# Fitting an antibody to a DUF2116 zinc-ribbon protein

How does an antibody grip a surface where lysines and glutamates lie among hydrophobic side chains? Covering the greasy groups tends to pay, but stripping water from their charged neighbours has a cost. That was the problem posed by the strands and loops of our target, a DUF2116 family Zn-ribbon domain-containing protein from Bacteroidota.

The target: MVNIKKMDRKRCIECTEPIYGRSDKKFCNDSCRNAYNNKLNSTNYNILRDINNHLRRNRRILQELLGEEKMTKVKRHKLMKFGYSFQYHTHNLTTAKGHDYTFCYEYGFLEIEEDLFLIVKSKDKKEQPKEKNIAIEKNGEQEPH

The starting antibody Fv: VH: QVQLQESGPGLVKPSETLSLTCTVSGFSVSSNALHWVRQAPGKGLEWLGVIDTNGDTYYNTPFTSRLTISVDTSKNQFSLKLSSVTAADTAVYYCARLDDVKGAHWGQGTLVTVSS VL: EIVLTQSPDFQSVTPKEKVTITCRASQSVEMMLHWYQQKPDQSPKLLIKHASVLASGIPSRFSGSGSGTDFTLTINSLEAEDAATYYCQQDIDDVLTFGQGTKLEIK

Computed backbone of the complex, before any changes:
Amino acid sequence: MVNIKKMDRKRCIECTEPIYGRSDKKFCNDSCRNAYNNKLNSTNYNILRDINNHLRRNRRILQELLGEEKMTKVKRHKLMKFGYSFQYHTHNLTTAKGHDYTFCYEYGFLEIEEDLFLIVKSKDKKEQPKEKNIAIEKNGEQEPH
Amino acid sequence: QVQLQESGPGLVKPSETLSLTCTVSGFSVSSNALHWVRQAPGKGLEWLGVIDTNGDTYYNTPFTSRLTISVDTSKNQFSLKLSSVTAADTAVYYCARLDDVKGAHWGQGTLVTVSS
Amino acid sequence: EIVLTQSPDFQSVTPKEKVTITCRASQSVEMMLHWYQQKPDQSPKLLIKHASVLASGIPSRFSGSGSGTDFTLTINSLEAEDAATYYCQQDIDDVLTFGQGTKLEIK
């Protein structure tokens, strides 16, 4: 009672309906192929966009908290309240004193005590990490290890 | 556990070179800035100098012509040499990691007496 | 060179009293000013870092304040074990300096 002829048909990757035609056909039509490819491209763009948005937001938060000061102390909970995302940063730099700063572009921080951070901008010699680890230096070729 | 320990002669003759070694455990000398500080009997703390993670040295001004700080990464040690000593160099000498993030860790200190 | 000047040089105080020690820098050190306690025949011990941050294990009766050039260490209720010499120290650049010290005795 089973119609074996119906069981030979492939299904569209996008809409899952049966396909008729050559055995190498993967989509019902160009519309289904375009929809599938658009979803794939949109997903990749969303990942890149999401990461970039977190990085820019983090930079703005550090800039706002520092204001016009050369350095400032901020508790972890205040960073979290502003929406800072600790999972995203552009680079880490190790100073000549052996301190490991975490940066979002030109603004960075150092944990100076449990849940207490020092925020700095990378243009002051005293607060600025040495460019030993050159993630953003034009002429540098060193990698952090 | 972080430890620093000074070693060297406790008596040095005038005009000779005072030489001390600090043996470090619990951290690497190559990843930390490392300091020498001294204290004359009954007097305050006097910073002598530092060697940073790049091997660059910075000395307190009165000592720039007489002081050498160096590091031996293979032994996890750093050292002090102070040339042309006088009785005014009699002091307790400390090695230390004076780090405003990682904390302050001092050796126990060693008395060096400059006497004929 | 940044000079740190402490005041007073010496103070004799009664237990339970409030003690204030000042440190003045010859030029701004921002918040890069730290306080040490040294008891006789002992290595110095960090009390306060970055002007006002209590170091680990230090009793809450110790506090610090100030920024720029004028800094204060306060002991709110002095205990006998607080008899020591106190030093301020700055490290805004590659060169460190210590204050001359303030010796604190208990009556």

Nothing was measured here; every structure and every outcome was computed. A script chose the replacements, and each round built on the best design so far, the parent. Numbering is sequential along each chain, with antibody residues marked VH or VL.

## 1. VH Asp99His/VL Val53Thr

By the model's reckoning, the VH Asp99His/VL Val53Thr variant was a far weaker binder than the parent. VH Asp99, in CDR-H3, had hydrogen-bonded to target His99, while VL Val53, in CDR-L2, had rested against target Glu113 and Leu116. The variant could not be placed reliably, and neither replacement could be blamed alone.

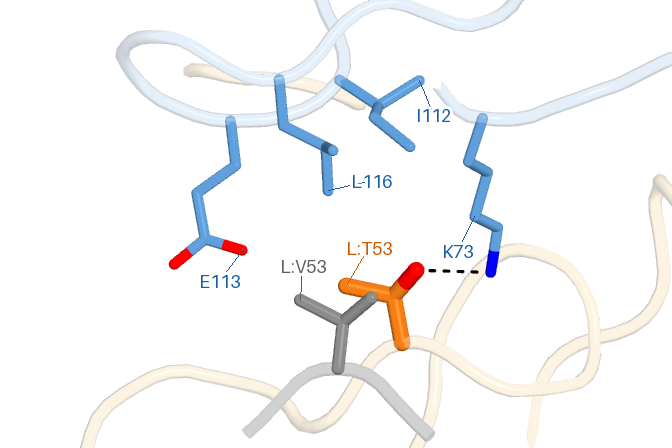
VL Val53Thr, with the old side chain gray, the new one orange, and target Lys73, Ile112, Glu113 and Leu116 blue. Each close-up shows one of several predicted models, with close polar atoms joined by dashes; some don't hold up in repeat predictions, and the text doesn't count them.

## 2. VH Val101Glu

When VH Val101Glu was introduced, predicted binding was greatly weakened. This CDR-H3 valine had nestled against target His99, Leu110 and Ile112. No dependable pose emerged for glutamate, whose charge was probably costly to bury in that largely nonpolar patch.

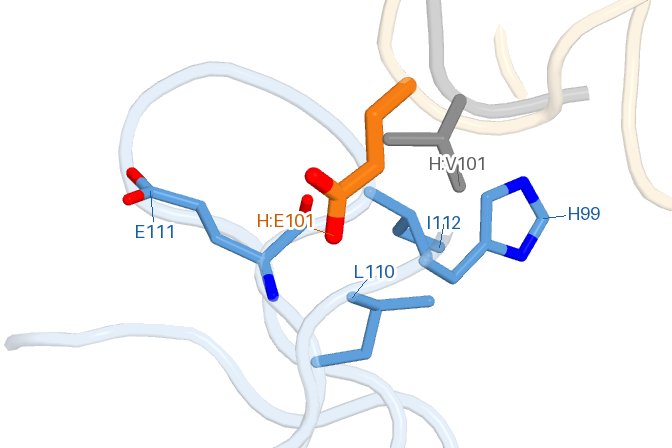
VH Val101Glu, laid onto the parent's pose near target His99, Leu110 and Ile112.

## 3. VH Lys102Ser

We scored VH Lys102Ser against the parent, and its predicted binding was far worse. The CDR-H3 lysine had donated a hydrogen bond to the backbone of target Gly98. Serine was presumably too short to reach, although the variant's placement was uncertain.

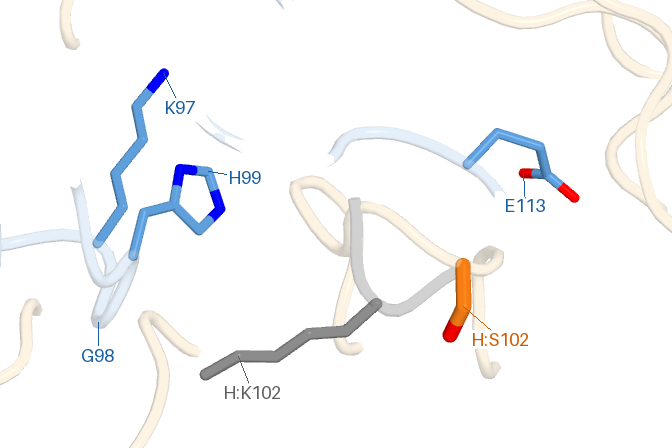
VH Lys102Ser, laid onto the parent's pose near target Lys97, Gly98 and His99.

## 4. VL His50Asn

Our calculations indicated that VL His50Asn disfavored complex formation. This CDR-L2 histidine had leaned on target Ile112 while its backbone hydrogen-bonded to target Lys73. Without a trustworthy new pose, we could only suspect that the smaller amide covered the isoleucine less well.

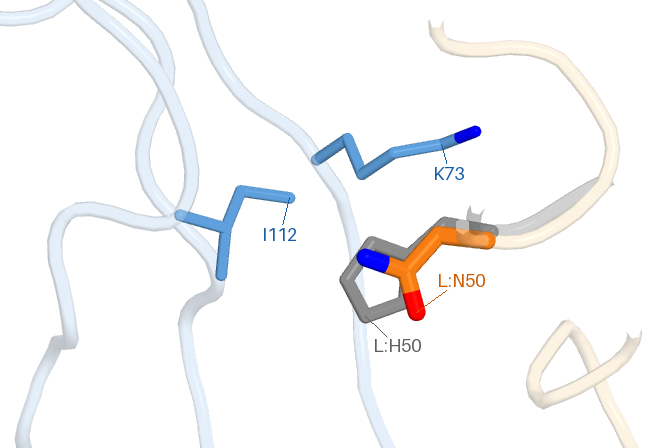
VL His50Asn, laid onto the parent's pose beside target Lys73 and Ile112.

## 5. VL Met31Leu/Leu96Tyr

The model rated VL Met31Leu/Leu96Tyr a far stronger binder, and it succeeded the starting design as parent. In CDR-L1, leucine kept methionine's contacts with target Met71 and Lys73 and added target Thr72. In CDR-L3, tyrosine grazed target Lys97, where leucine had made no lasting contact. Either might have improved the fit, but their contributions were not separated.

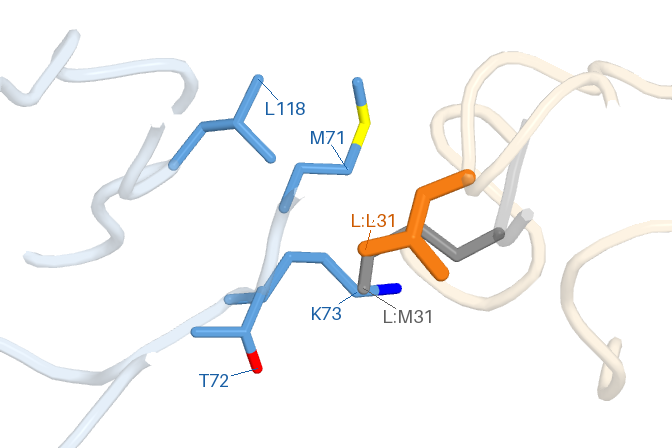
VL Met31Leu with target Met71, Thr72, Lys73 and Leu118.

## 6. VH Asn32Thr

Introducing VH Asn32Thr left predicted binding essentially unchanged, so the parent stayed. The CDR-H1 asparagine had no steady partner, and threonine only brushed target Lys97. Little seemed to depend on this exchange of small polar groups.

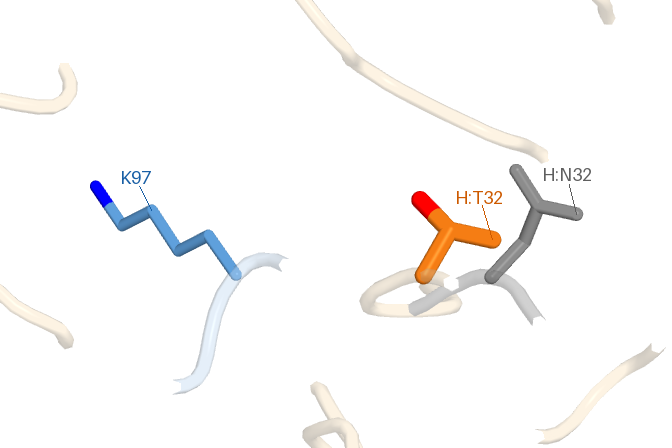
VH Asn32Thr near target Lys97.

## 7. VH Asn54Asp

Compared with the parent, VH Asn54Asp was predicted to bind worse. The CDR-H2 asparagine had hydrogen-bonded to the backbone of target Glu131 and Asn133 and lain against target Lys132. Aspartate kept none of this and scarcely reached target Ala96. Elsewhere, VL Asp91 gained a salt bridge to target Lys97, while VL Leu31 lost contact with target Lys73. A negative charge may have been unwelcome near backbone carbonyls and a glutamate.

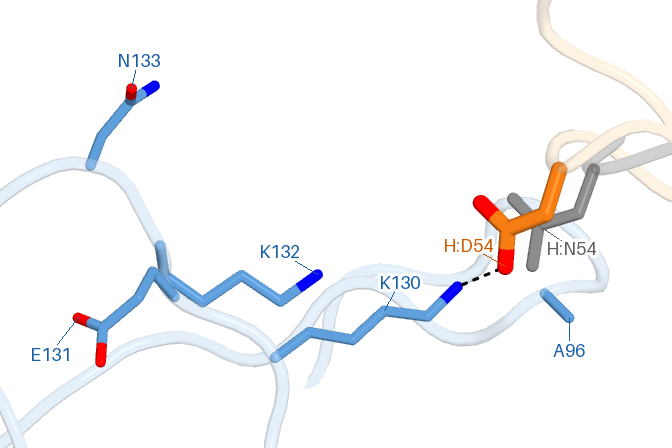
VH Asn54Asp with target Ala96, Glu131, Lys132 and Asn133.

## 8. VH Asp99Ile

According to our calculations, VH Asp99Ile strongly disfavored complex formation. The variant had no reliable pose, but an isoleucine side chain cannot reproduce aspartate's hydrogen bond to target His99, which offered a likely explanation.

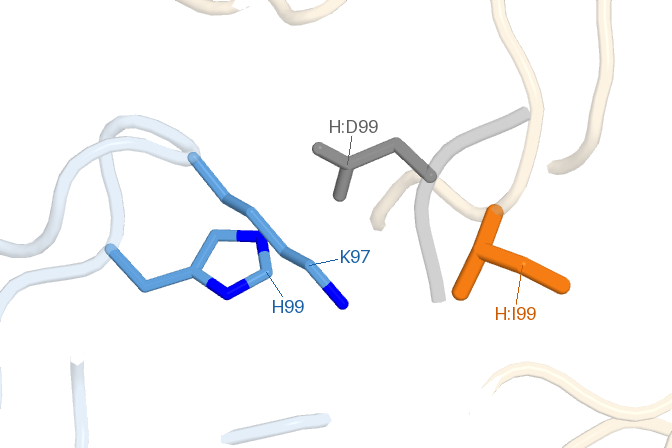
VH Asp99Ile, laid onto the parent's pose near target Lys97 and His99.

## 9. VH Asp100Thr

By the model's reckoning, VH Asp100Thr made a stronger binder, and it was carried forward. The CDR-H3 aspartate had only skimmed target His99 and Ile112, and threonine skimmed just the latter, so local contacts did not explain the gain. A new hydrogen bond from the backbone of VL Asp93 to target Lys97 suggested an indirect effect.

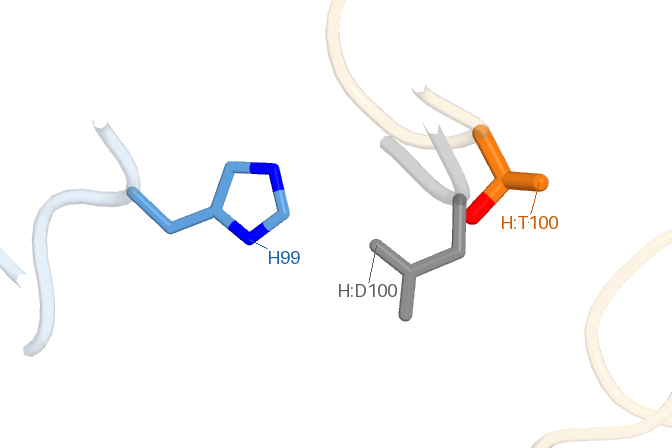
VH Asp100Thr near target His99.

## 10. VH Ala33Tyr

When VH Ala33Tyr entered the new parent, modelled binding fell sharply. The CDR-H1 alanine had lightly touched target Lys97, and the variant found no convincing placement. There may have been no room for an aromatic ring.

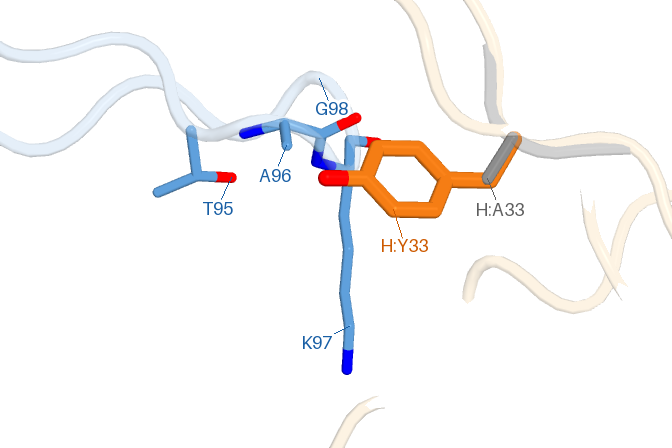
VH Ala33Tyr, laid onto the parent's pose beside target Thr95, Ala96, Lys97 and Gly98.

## 11. VH Val101Trp/VL His50Glu

We scored VH Val101Trp/VL His50Glu against the parent, and its computed binding was far worse. Both original residues had pressed against target Ile112, and the new arrangement was uncertain. Tryptophan's bulk, glutamate's charge, or both could have spoiled that shared patch.

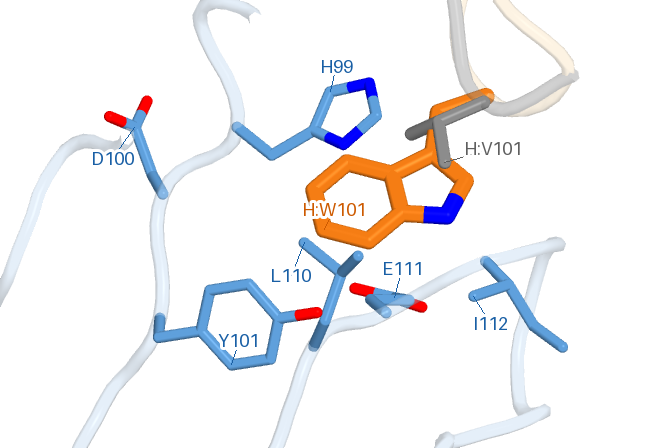
VH Val101Trp, laid onto the parent's pose near target His99, Leu110 and Ile112.

## 12. VL Leu31Ser/His50Met

Our calculations indicated that VL Leu31Ser/His50Met strongly disfavored the complex. Serine barely reached target Met71 and Lys73, which leucine had covered. Methionine kept the backbone hydrogen bond to target Lys73 but traded target Ile112 for Leu118. VL Ser52 and VL Asp93 lost their hydrogen bonds, although VL Glu30 gained a salt bridge to target Lys70 and VL Val53 met target Lys73. Poorer hydrophobic packing was a plausible cause, from either replacement or both.

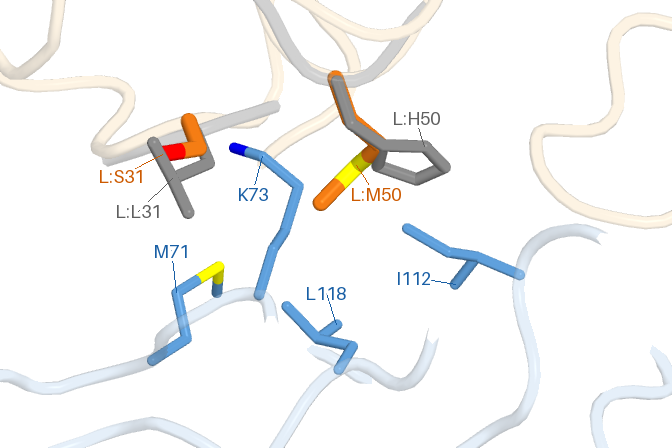
VL Leu31Ser/His50Met, with the parent laid onto the new pose, near target Met71, Lys73, Ile112 and Leu118.

## 13. VH Asp99Ser

The model rated VH Asp99Ser a far weaker binder than the parent. Serine can form hydrogen bonds, yet like isoleucine it gave no credible pose. Pairing with target His99 apparently required aspartate's charge or reach as well as polarity.

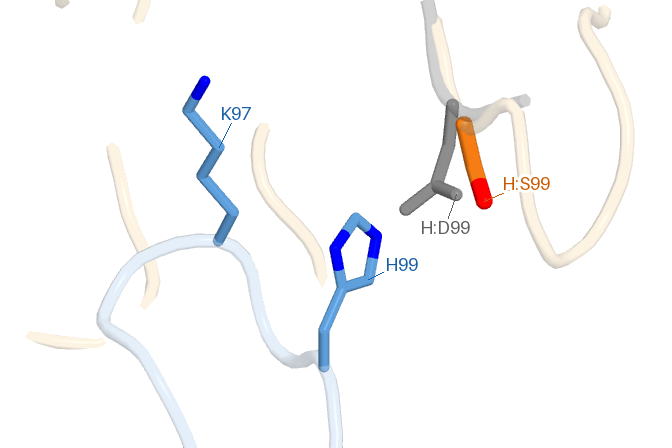
VH Asp99Ser, laid onto the parent's pose near target Lys97 and His99.

## 14. VL Ser52Asp

When VL Ser52Asp was introduced, predicted binding improved, and the variant became the parent. The CDR-L2 serine's hydrogen bond to target Lys73 gave way to a salt bridge. The carboxylate probably added electrostatic attraction to an already well-placed contact.

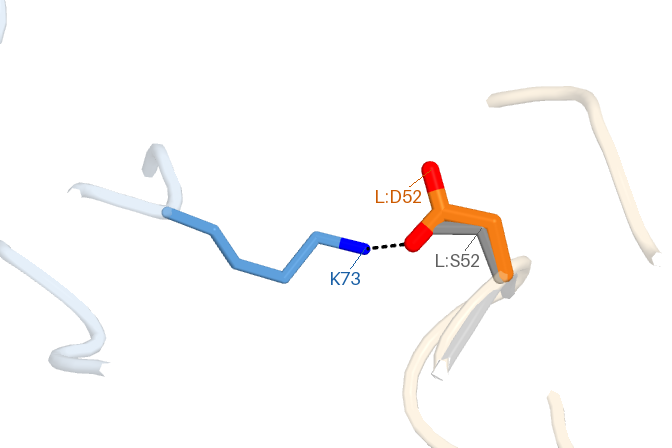
VL Ser52Asp beside target Lys73, with the parent laid onto the new pose.

## 15. VH Asn54Ser

Scored against the parent, VH Asn54Ser had equivalent predicted binding and was not kept. Serine gave up the contacts with target Glu131 through Asn133 and merely grazed target Ala96, while VL Asp94 lost a salt bridge to target Lys130. Asparagine's contacts thus looked dispensable, suggesting that aspartate's charge had caused the penalty in round 7.

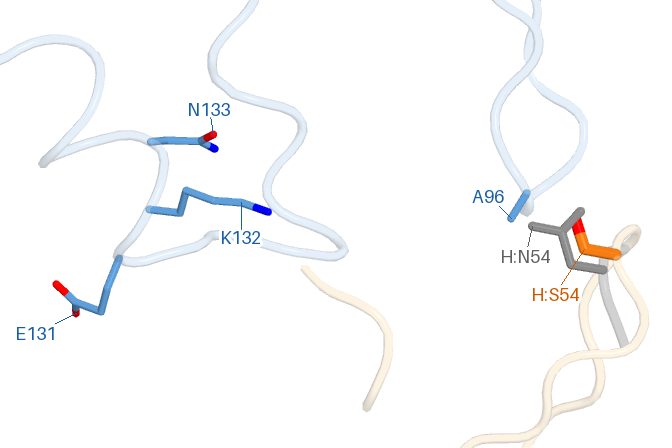
VH Asn54Ser with target Ala96, Glu131, Lys132 and Asn133.

## 16. VH Lys102Arg

Our calculations indicated that VH Lys102Arg was about neutral toward complex formation, and lysine stayed. Although the pose shifted, arginine likewise lay against target Gly98 and hydrogen-bonded to its backbone. Either long, positive donor seemed able to do what serine could not.

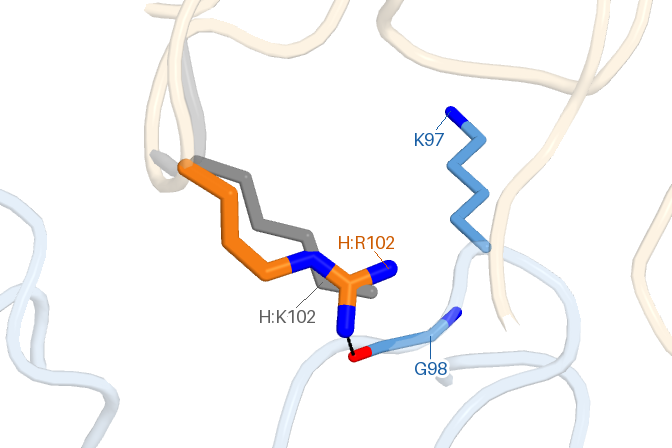
VH Lys102Arg with target Lys97 and Gly98.

## What the predictions favored

The best design came from round 14. It carried VH Asp100Thr and VL Met31Leu/Ser52Asp/Leu96Tyr, had a confidently modelled interface, and was predicted to bind far better than the start.

Its sequence: VH: QVQLQESGPGLVKPSETLSLTCTVSGFSVSSNALHWVRQAPGKGLEWLGVIDTNGDTYYNTPFTSRLTISVDTSKNQFSLKLSSVTAADTAVYYCARLDTVKGAHWGQGTLVTVSS VL: EIVLTQSPDFQSVTPKEKVTITCRASQSVELMLHWYQQKPDQSPKLLIKHADVLASGIPSRFSGSGSGTDFTLTINSLEAEDAATYYCQQDIDDVYTFGQGTKLEIK

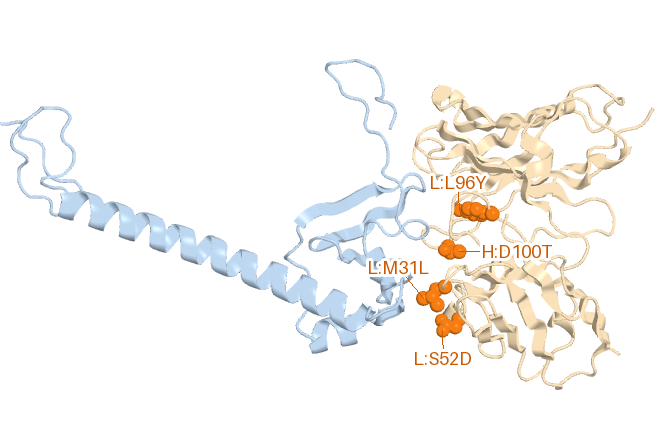
The final complex, with the target pale blue, the antibody pale orange, and side chains that differ from the start as orange spheres.

So what did this target want? In CDR-H3, the predictions favored aspartate at VH 99 facing target His99, a compact hydrophobe at VH 101 against target Ile112, and lysine or arginine at VH 102 reaching the backbone of target Gly98. Threonine was preferred to aspartate at VH 100.

In the light chain, they favored histidine at VL 50 and a carboxylate at VL 52 opposite target Lys73. Leucine at VL 31 and tyrosine at VL 96 were favored as a pair, ending up against target Met71 through Lys73 and target Lys97, respectively.

They argued against bulk at VH 33, a short side chain at VH 102, and negative charge at VH 54 or VH 101. Even among so many target lysines, an acid seemed to earn its place when it had a specific partner within reach.